User: The target is bacterial methylenetetrahydrofolate reductase.

Target sequence: MDTQNNNNFKAGSNLEKLLRRGEFVVTAELGPPRGASRDAVEEKAKLLTGCADAYNLTDCQTAMVRLSSIASGVMLLNMGMEPIIQMTCRDRNRIAMQSDILGAAALGMKNILCLTGDHQCFGDHPEAKGVFDIDSIQQLNMFREMRDEGKFQSGDELKVAPRLFLGSAANPFADPFKYRAPRLAKKIKAGSDFIQTQIIYNVKKFEEWMGHVRDMGLHKKVSILAGITPIKSLGMAKYMKKNVPGLDVPDEIIQRLEGVKSKKAEGINICLETIERVRKIEGVAGVHLMAIEWEETIPEIVERAGLLPRPTL

Starting minibinder: SILDGMTLREKLSKAMSEWAYLTGDSDDMTNALIYLYFRAVDDDSDDDDENFEKGSKLLEDAVDRFF

Folding the sequences together gives this model.
Amino acid sequence: MDTQNNNNFKAGSNLEKLLRRGEFVVTAELGPPRGASRDAVEEKAKLLTGCADAYNLTDCQTAMVRLSSIASGVMLLNMGMEPIIQMTCRDRNRIAMQSDILGAAALGMKNILCLTGDHQCFGDHPEAKGVFDIDSIQQLNMFREMRDEGKFQSGDELKVAPRLFLGSAANPFADPFKYRAPRLAKKIKAGSDFIQTQIIYNVKKFEEWMGHVRDMGLHKKVSILAGITPIKSLGMAKYMKKNVPGLDVPDEIIQRLEGVKSKKAEGINICLETIERVRKIEGVAGVHLMAIEWEETIPEIVERAGLLPRPTL
Amino acid sequence: SILDGMTLREKLSKAMSEWAYLTGDSDDMTNALIYLYFRAVDDDSDDDDENFEKGSKLLEDAVDRFF
């Protein structure tokens, strides 16, 4: 009898519940420190508490050594904040992935972002051997099978299945553009419950990608959170436009920053405008805020965007 | 080599395409490229041109290691 399916959550995390209710959610990135400092994690957490519905704990983001995502997640749980732990395929094989997700679930973590991970050549240990035993799509499928079928990837029975709300990334701005929505469909089929997109500066192109997503019905199968990053300086904007192929920074952004005295204030204004525009796009279920080396701006952005107070369950 | 004469952006596009082909997940590398800017620059500097050049230099060194 399937009456349980009408109320049956994948994980029952606050994030999942808010999305099920149709709330416009906010997630925010919290980068763990490059040191064994609980205080550093908790100070950032105090800055961000109440501003988002769930908080991403990155996994050695950009292949730079940092305090682990899972450990940071425990610290957030102890503060009453809901973590989204991240797990890359770069640093561990499928045995370690399965072991670590069991540990995370047993500790009370319910949301995970599955990532292949940045190549180690960009990090602080370029000579390190990346693992890449499986990729993020295979990782999604493996975790879905553990959750839904109670089985390890080997096929062996798993006694207590982990309850997981599974996420992955999508980049509307990567080439070739026509393949981006079909690629999202593959992640959904593998088991993604939510998506956090790459940073949006070109809202028109994002709208076009969402059109392809809706044409395939994908917006009804997954919750899409639009990636948002305030621009801190003209140098940052010029660098991203010239040197970062996976982003699309329109000329208009450069022109606006050149035309003002306060680059930081205009960067926040652009960010607020982007949030307003993306939340009006059918199929966008929330925003994911990534304030690179600028987390103190997140409370201001969330407040000025009219996203406070966050909904309660 | 096929890389001779490529601009930095062309090298990066090639690296991203090859990484996507090998892993099936092209969007992960983009964040590493962004963060290299912040590793290269002095946060107190207002010299946007110098900061751009510092970021670009570190990025080119990194992508050359990919190949």

Expert: All structures and binding outcomes here are computed, not measured.

User: Binder L8 grazes target N243, T30 rests against target Q198, G246 and L247, and F52 against target K238, Y239 and K242. Is L8S+T30Q+F52W predicted to gain binding?

Expert: No, it loses predicted binding. The mutant has no reliable bound structure, so contacts cannot explain the loss.

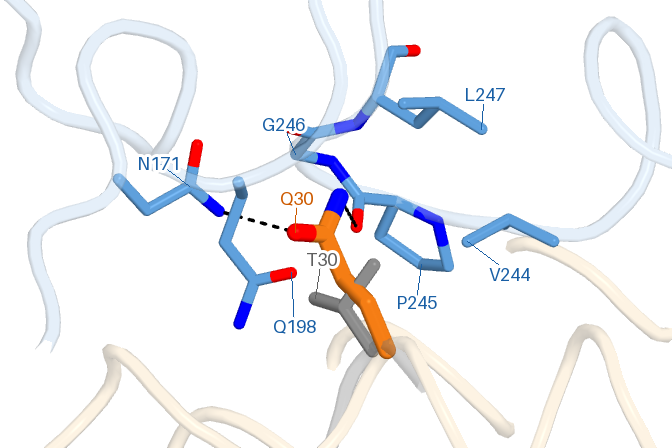
T30Q near target Q198, G246 and L247, with the old side chain gray, the new one orange and target residues blue. Each close-up shows one of several predicted models, with close polar atoms joined by dashes; the text follows the consensus of the predictions, so the two can differ.

User: Binder I34 touches target V244 and L247, and F52 lies along target K238, Y239 and K242. What is the verdict on I34V+F52M: tighter, looser or the same?

Expert: About the same, as modelled, so the start remains the running best. V34 shifts to target M240 and I292. M52 keeps phenylalanine's partners, suggesting that a flexible hydrophobic chain can replace the ring.

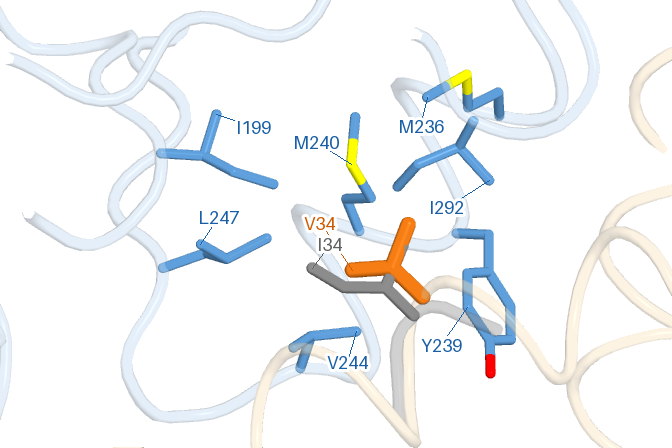
I34V among target M240, V244, L247 and I292.

User: In helix 2, binder L33 touches target F122 and V244, and I34 touches target V244 and L247. Is L33M+I34V an upgrade?

Expert: Yes, a large predicted upgrade, and the new running best. Both positions keep those partners, while M33 adds target P245 and V34 adds target M240. Methionine's reach probably fills this hydrophobic patch better. I34V's earlier neutral showing points toward L33M, though neither is tested alone.

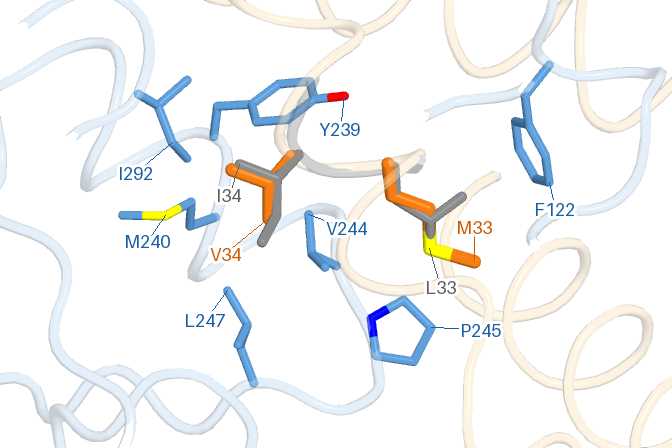
L33M+I34V beside target F122, M240, V244 and P245.

User: Binder L12 touches target P245, D28 hydrogen-bonds to target N171, and M29 touches target F122. Does binding survive L12Y+D28F+M29N intact?

Expert: No, predicted binding weakens sharply. Y12 finds no lasting partner, F28 spreads over target T116 to H119 and F132, and N29 hydrogen-bonds to target D118 and H119. Binder R9 loses its bonds to the target backbone, so the new contacts may come at the expense of helix 1's fit.

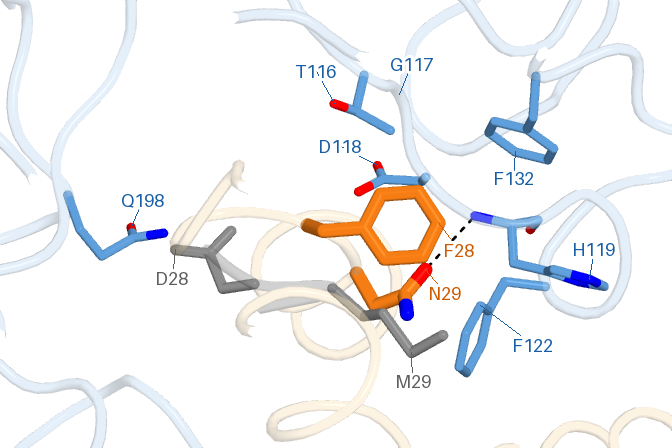
D28F+M29N near target D118, H119, F122 and F132.

User: Binder L12 touches target P245, while in helix 3, D48 and R65 hydrogen-bond to the backbone of target G235 and C121, respectively. Where does L12F+D48L+R65L belong: stronger binder, weaker binder or no change?

Expert: A much weaker binder in the prediction, with no dependable placement on the target. Leucine side chains cannot make those hydrogen bonds, which is one possible cause.

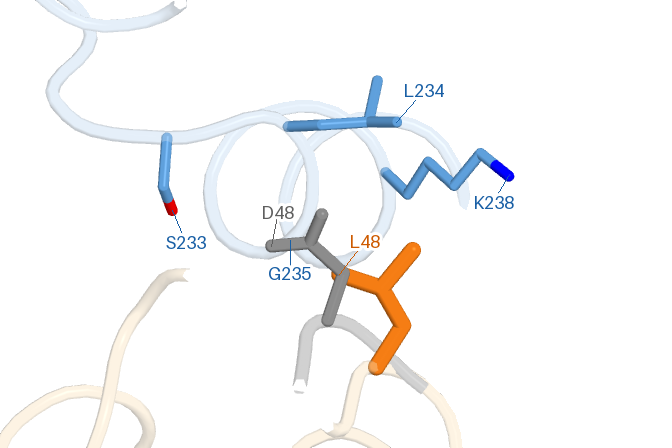
D48L beside target L234 and G235.

User: Binder L8 brushes target N243, F52 covers target K238, Y239 and K242, and R65 contacts target C121 and P126. Does L8A+F52Y+R65F make a weaker binder?

Expert: Yes, far weaker by prediction. The complex is too uncertain to show which mutation matters.

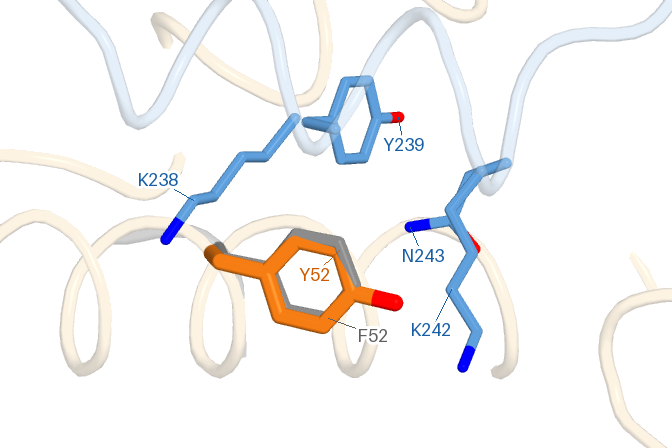
F52Y near target K238, Y239 and K242.

User: Binder A20 has no consistent partner, D28 hydrogen-bonds to target N171, and Y35 to target E29 and Q61. Should A20E+D28E+Y35R count as a gain-of-binding mutant?

Expert: Yes, it gains predicted binding and becomes the running best. E20 forms salt bridges with target R180 and R183, and R35 with target E29. E28 bonds to the backbone of target T116 and G117, though close to the negative target D118. Complementary charges plausibly drive the gain, but the mutations share the credit.

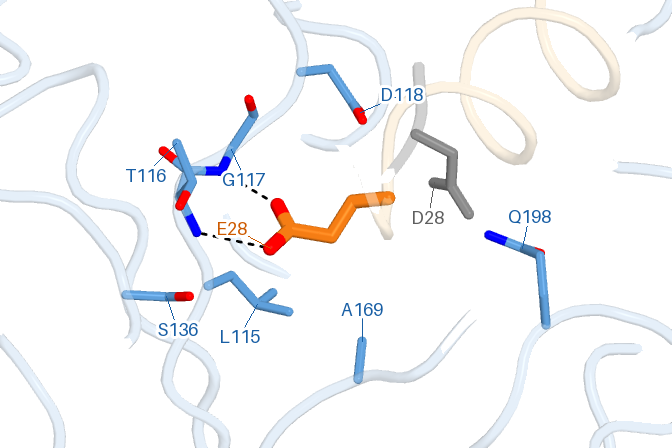
D28E near target T116, G117 and D118.

User: Binder R9 bonds to the backbone of target K241 and V244, W19 touches target H119 and F132, and D27 pairs with target R180, R183 and K187. Is R9W+W19M+D27V tighter, looser or the same?

Expert: Looser, as modelled, so it is dropped. W9 lies along target K242 to P245 without the backbone bonds, M19 loses target H119, and V27 keeps its packing but no salt bridges. Any of these losses could contribute.

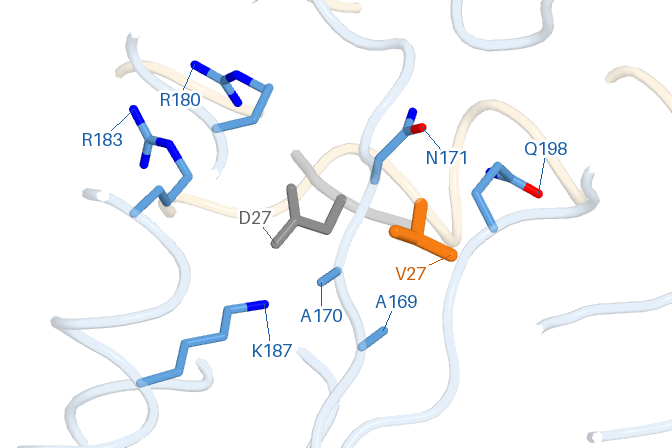
D27V near target N171, R180, R183 and K187.

User: Binder E20 pairs with target R180 and R183, R35 pairs with target E29, and L59 touches target Y239 and N243. Is E20R+R35E+L59V an upgrade?

Expert: No, a large predicted downgrade. R20 now faces target R180 and E35 faces target E29, so repulsion probably replaces attraction at both sites. The shorter V59 also loses target N243.

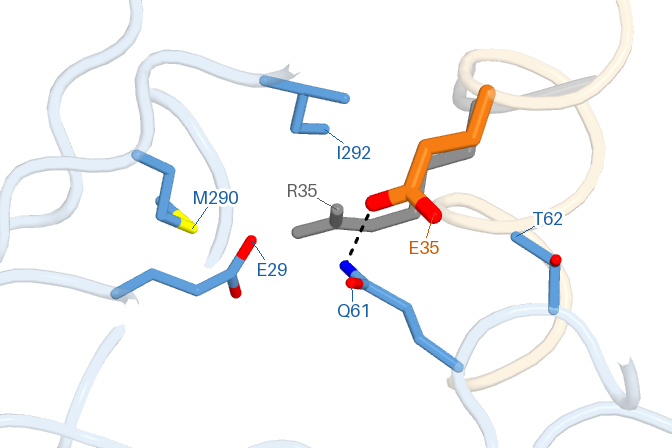
R35E beside target E29, Q61 and I292.

User: Binder W19 touches target H119 and F132, T30 hydrogen-bonds to target N171 and the P245 backbone, and F38 meets target M236, I292 and E293. Does binding come through W19L+T30P+F38A intact?

Expert: No, it is predicted to weaken. L19 only skims target H119, P30 loses both hydrogen bonds, and A38 reaches only target E293. Removing two large rings likely leaves gaps, and proline may strain helix 2.

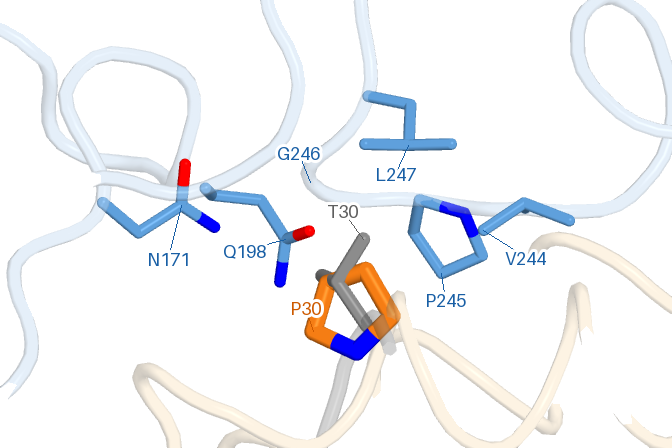
T30P near target N171, P245 and L247.

User: Binder S13 touches target P245, and R35 pairs with target E29. Is S13A+R35Y a stronger binder, a weaker one or no change?

Expert: A weaker binder, computationally. A13 still touches target P245, while Y35 recovers its hydrogen bonds to target E29 and Q61 but gives up the salt bridge. That suggests a preference for positive charge here, although S13A may contribute.

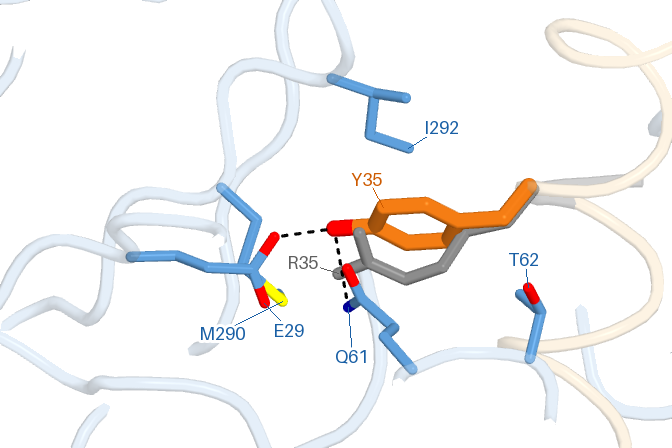
R35Y beside target E29, Q61 and T62.

User: Binder R9 bonds to the backbone of target K241 and V244, L12 touches target P245, and R65 bonds to the target C121 backbone. Does R9K+L12Y+R65F weaken binding?

Expert: Yes, it is predicted to be weaker. K9 keeps the bond to target K241 but not V244, and F65 packs without hydrogen-bonding. Y12 adds target F122, apparently too little to compensate.

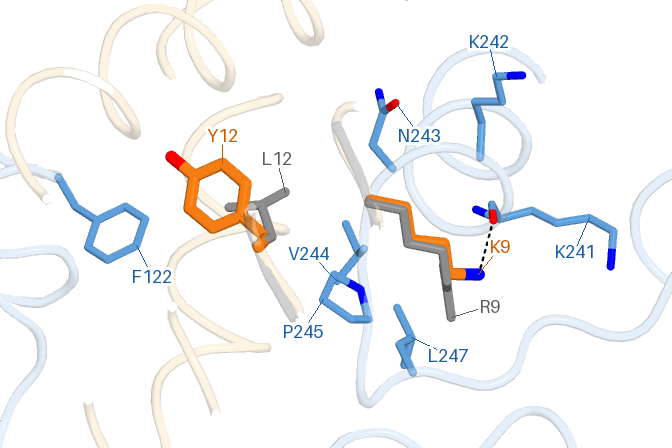
R9K+L12Y near target F122, K241, V244 and P245.

User: Binder F52 lies along target K238, Y239 and K242, and F66 touches target H119 and C121. Does F52D+F66M gain binding?

Expert: No, predicted binding falls steeply. M66 keeps its partners, while D52 forms a salt bridge with target K242 but stops packing against either lysine. Since methionine seemed tolerated, this site probably needs hydrophobic cover more than a countercharge.

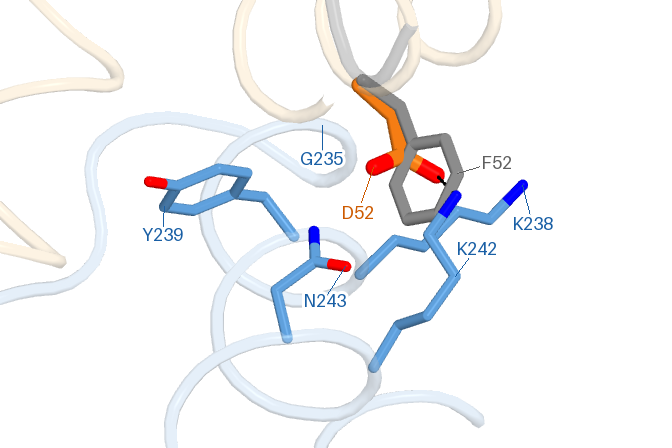
F52D near target K238, Y239 and K242.

User: Binder L12 touches target P245, E28 bonds to the backbone of target T116 and G117 near D118, and L36 touches target F122. Tighter, looser or the same for L12T+E28D+L36V?

Expert: Tighter, by prediction, making it the running best. T12 keeps target P245 and adds a hydrogen bond to the target N243 backbone. D28 retains both backbone bonds, perhaps with less repulsion from target D118, and V36 still meets target F122. No single mutation can be credited.

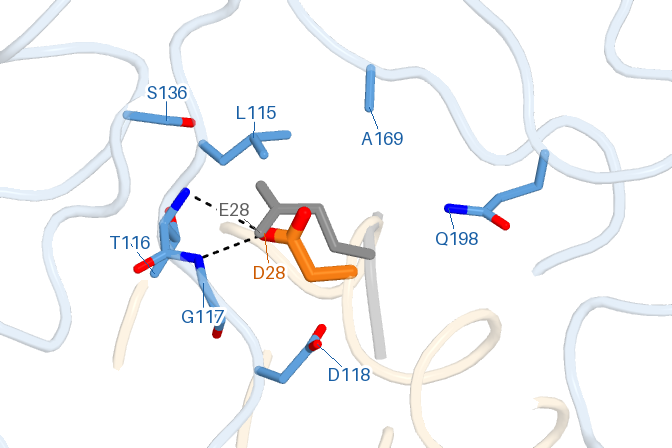
E28D near target T116, G117 and D118.

User: In the binder's loop, G24 bonds through its backbone to target R183. Binder T30 bonds to target N171 and P245 and rests against Q198, G246 and L247. Is G24D+T30H an upgrade?

Expert: No, a predicted downgrade. D24 pairs with target R183 and K186 but sits near the negative target D135. H30 bonds to target N171 and Q198 while losing P245 to L247, suggesting that the compact threonine fits better.

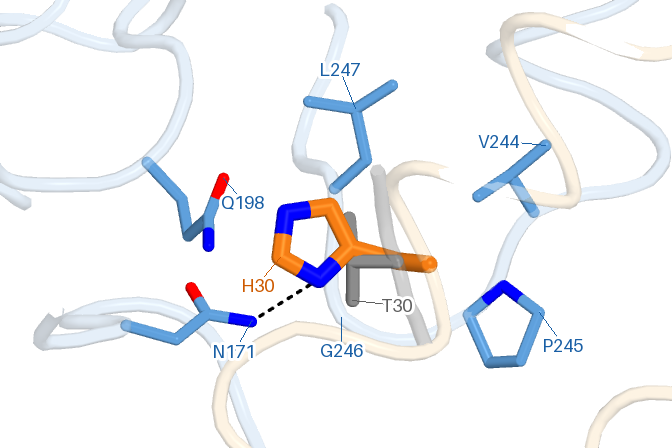
T30H near target N171, Q198 and L247.

User: Binder G24 has that backbone bond to target R183, and D27 lies against target A169 to N171 and pairs with K187. Does binding survive G24A+D27H intact?

Expert: Yes, and it is predicted to improve, so both mutations are kept. A24 touches target I137 and bonds through its backbone to target D135. H27 packs against target A169 and Q198 and hydrogen-bonds to the latter, while binder S26 gains bonds to target N171. A better-seated loop may outweigh the lost salt bridge, so position 27 evidently need not be acidic.

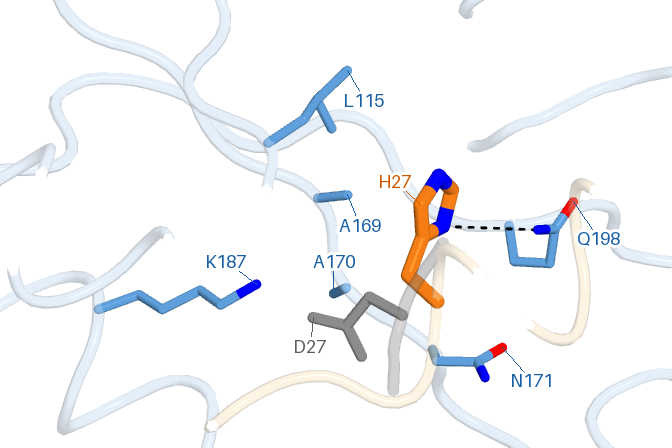
D27H near target A169, N171, K187 and Q198.

User: Which design is best overall?

Expert: That last mutant, L12T+A20E+G24A+D27H+L33M+I34V+Y35R+L36V relative to the start. It is predicted to bind far better, with a confidently modelled interface.

Final sequence: SILDGMTLREKTSKAMSEWEYLTADSHDMTNAMVRVYFRAVDDDSDDDDENFEKGSKLLEDAVDRFF

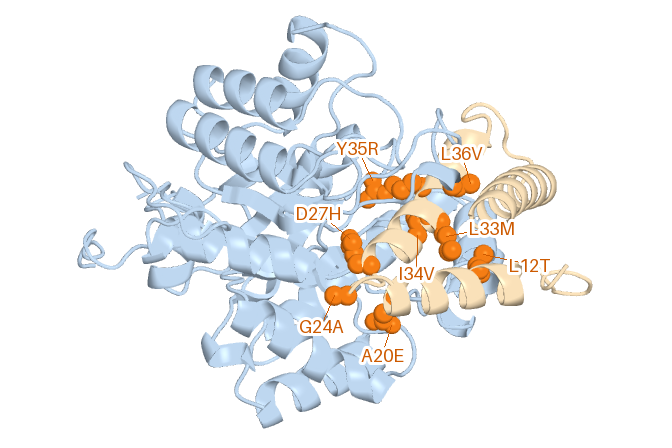
The final complex, with the target pale blue, the binder pale orange and side chains that differ from the start as orange spheres.

User: What does this target want from a binder?

Expert: The predictions favor a hydrophobic helix 2, with binder M29, M33 and V36 around target F122, M33 and V34 against the target's V244 to L247 loop, and Y37 and F38 on target M236. On the flanks, they favor a large ring at binder 19 and phenylalanine or methionine at 52.

They also favor matched charges, with binder E20 facing target R180 and R183 and binder R35 facing target E29. Binder R9, T12, D28, T30, D48 and R65 supply hydrogen bonds to the target backbone, while A24 and H27 suit the turn into helix 2.

Because mutations come in groups, the cautions are inferences: avoid reversing the charges at binder 20 and 35, putting an acid at 52 or an aromatic ring at 12, replacing T30, or giving up the arginines at 9 and 65.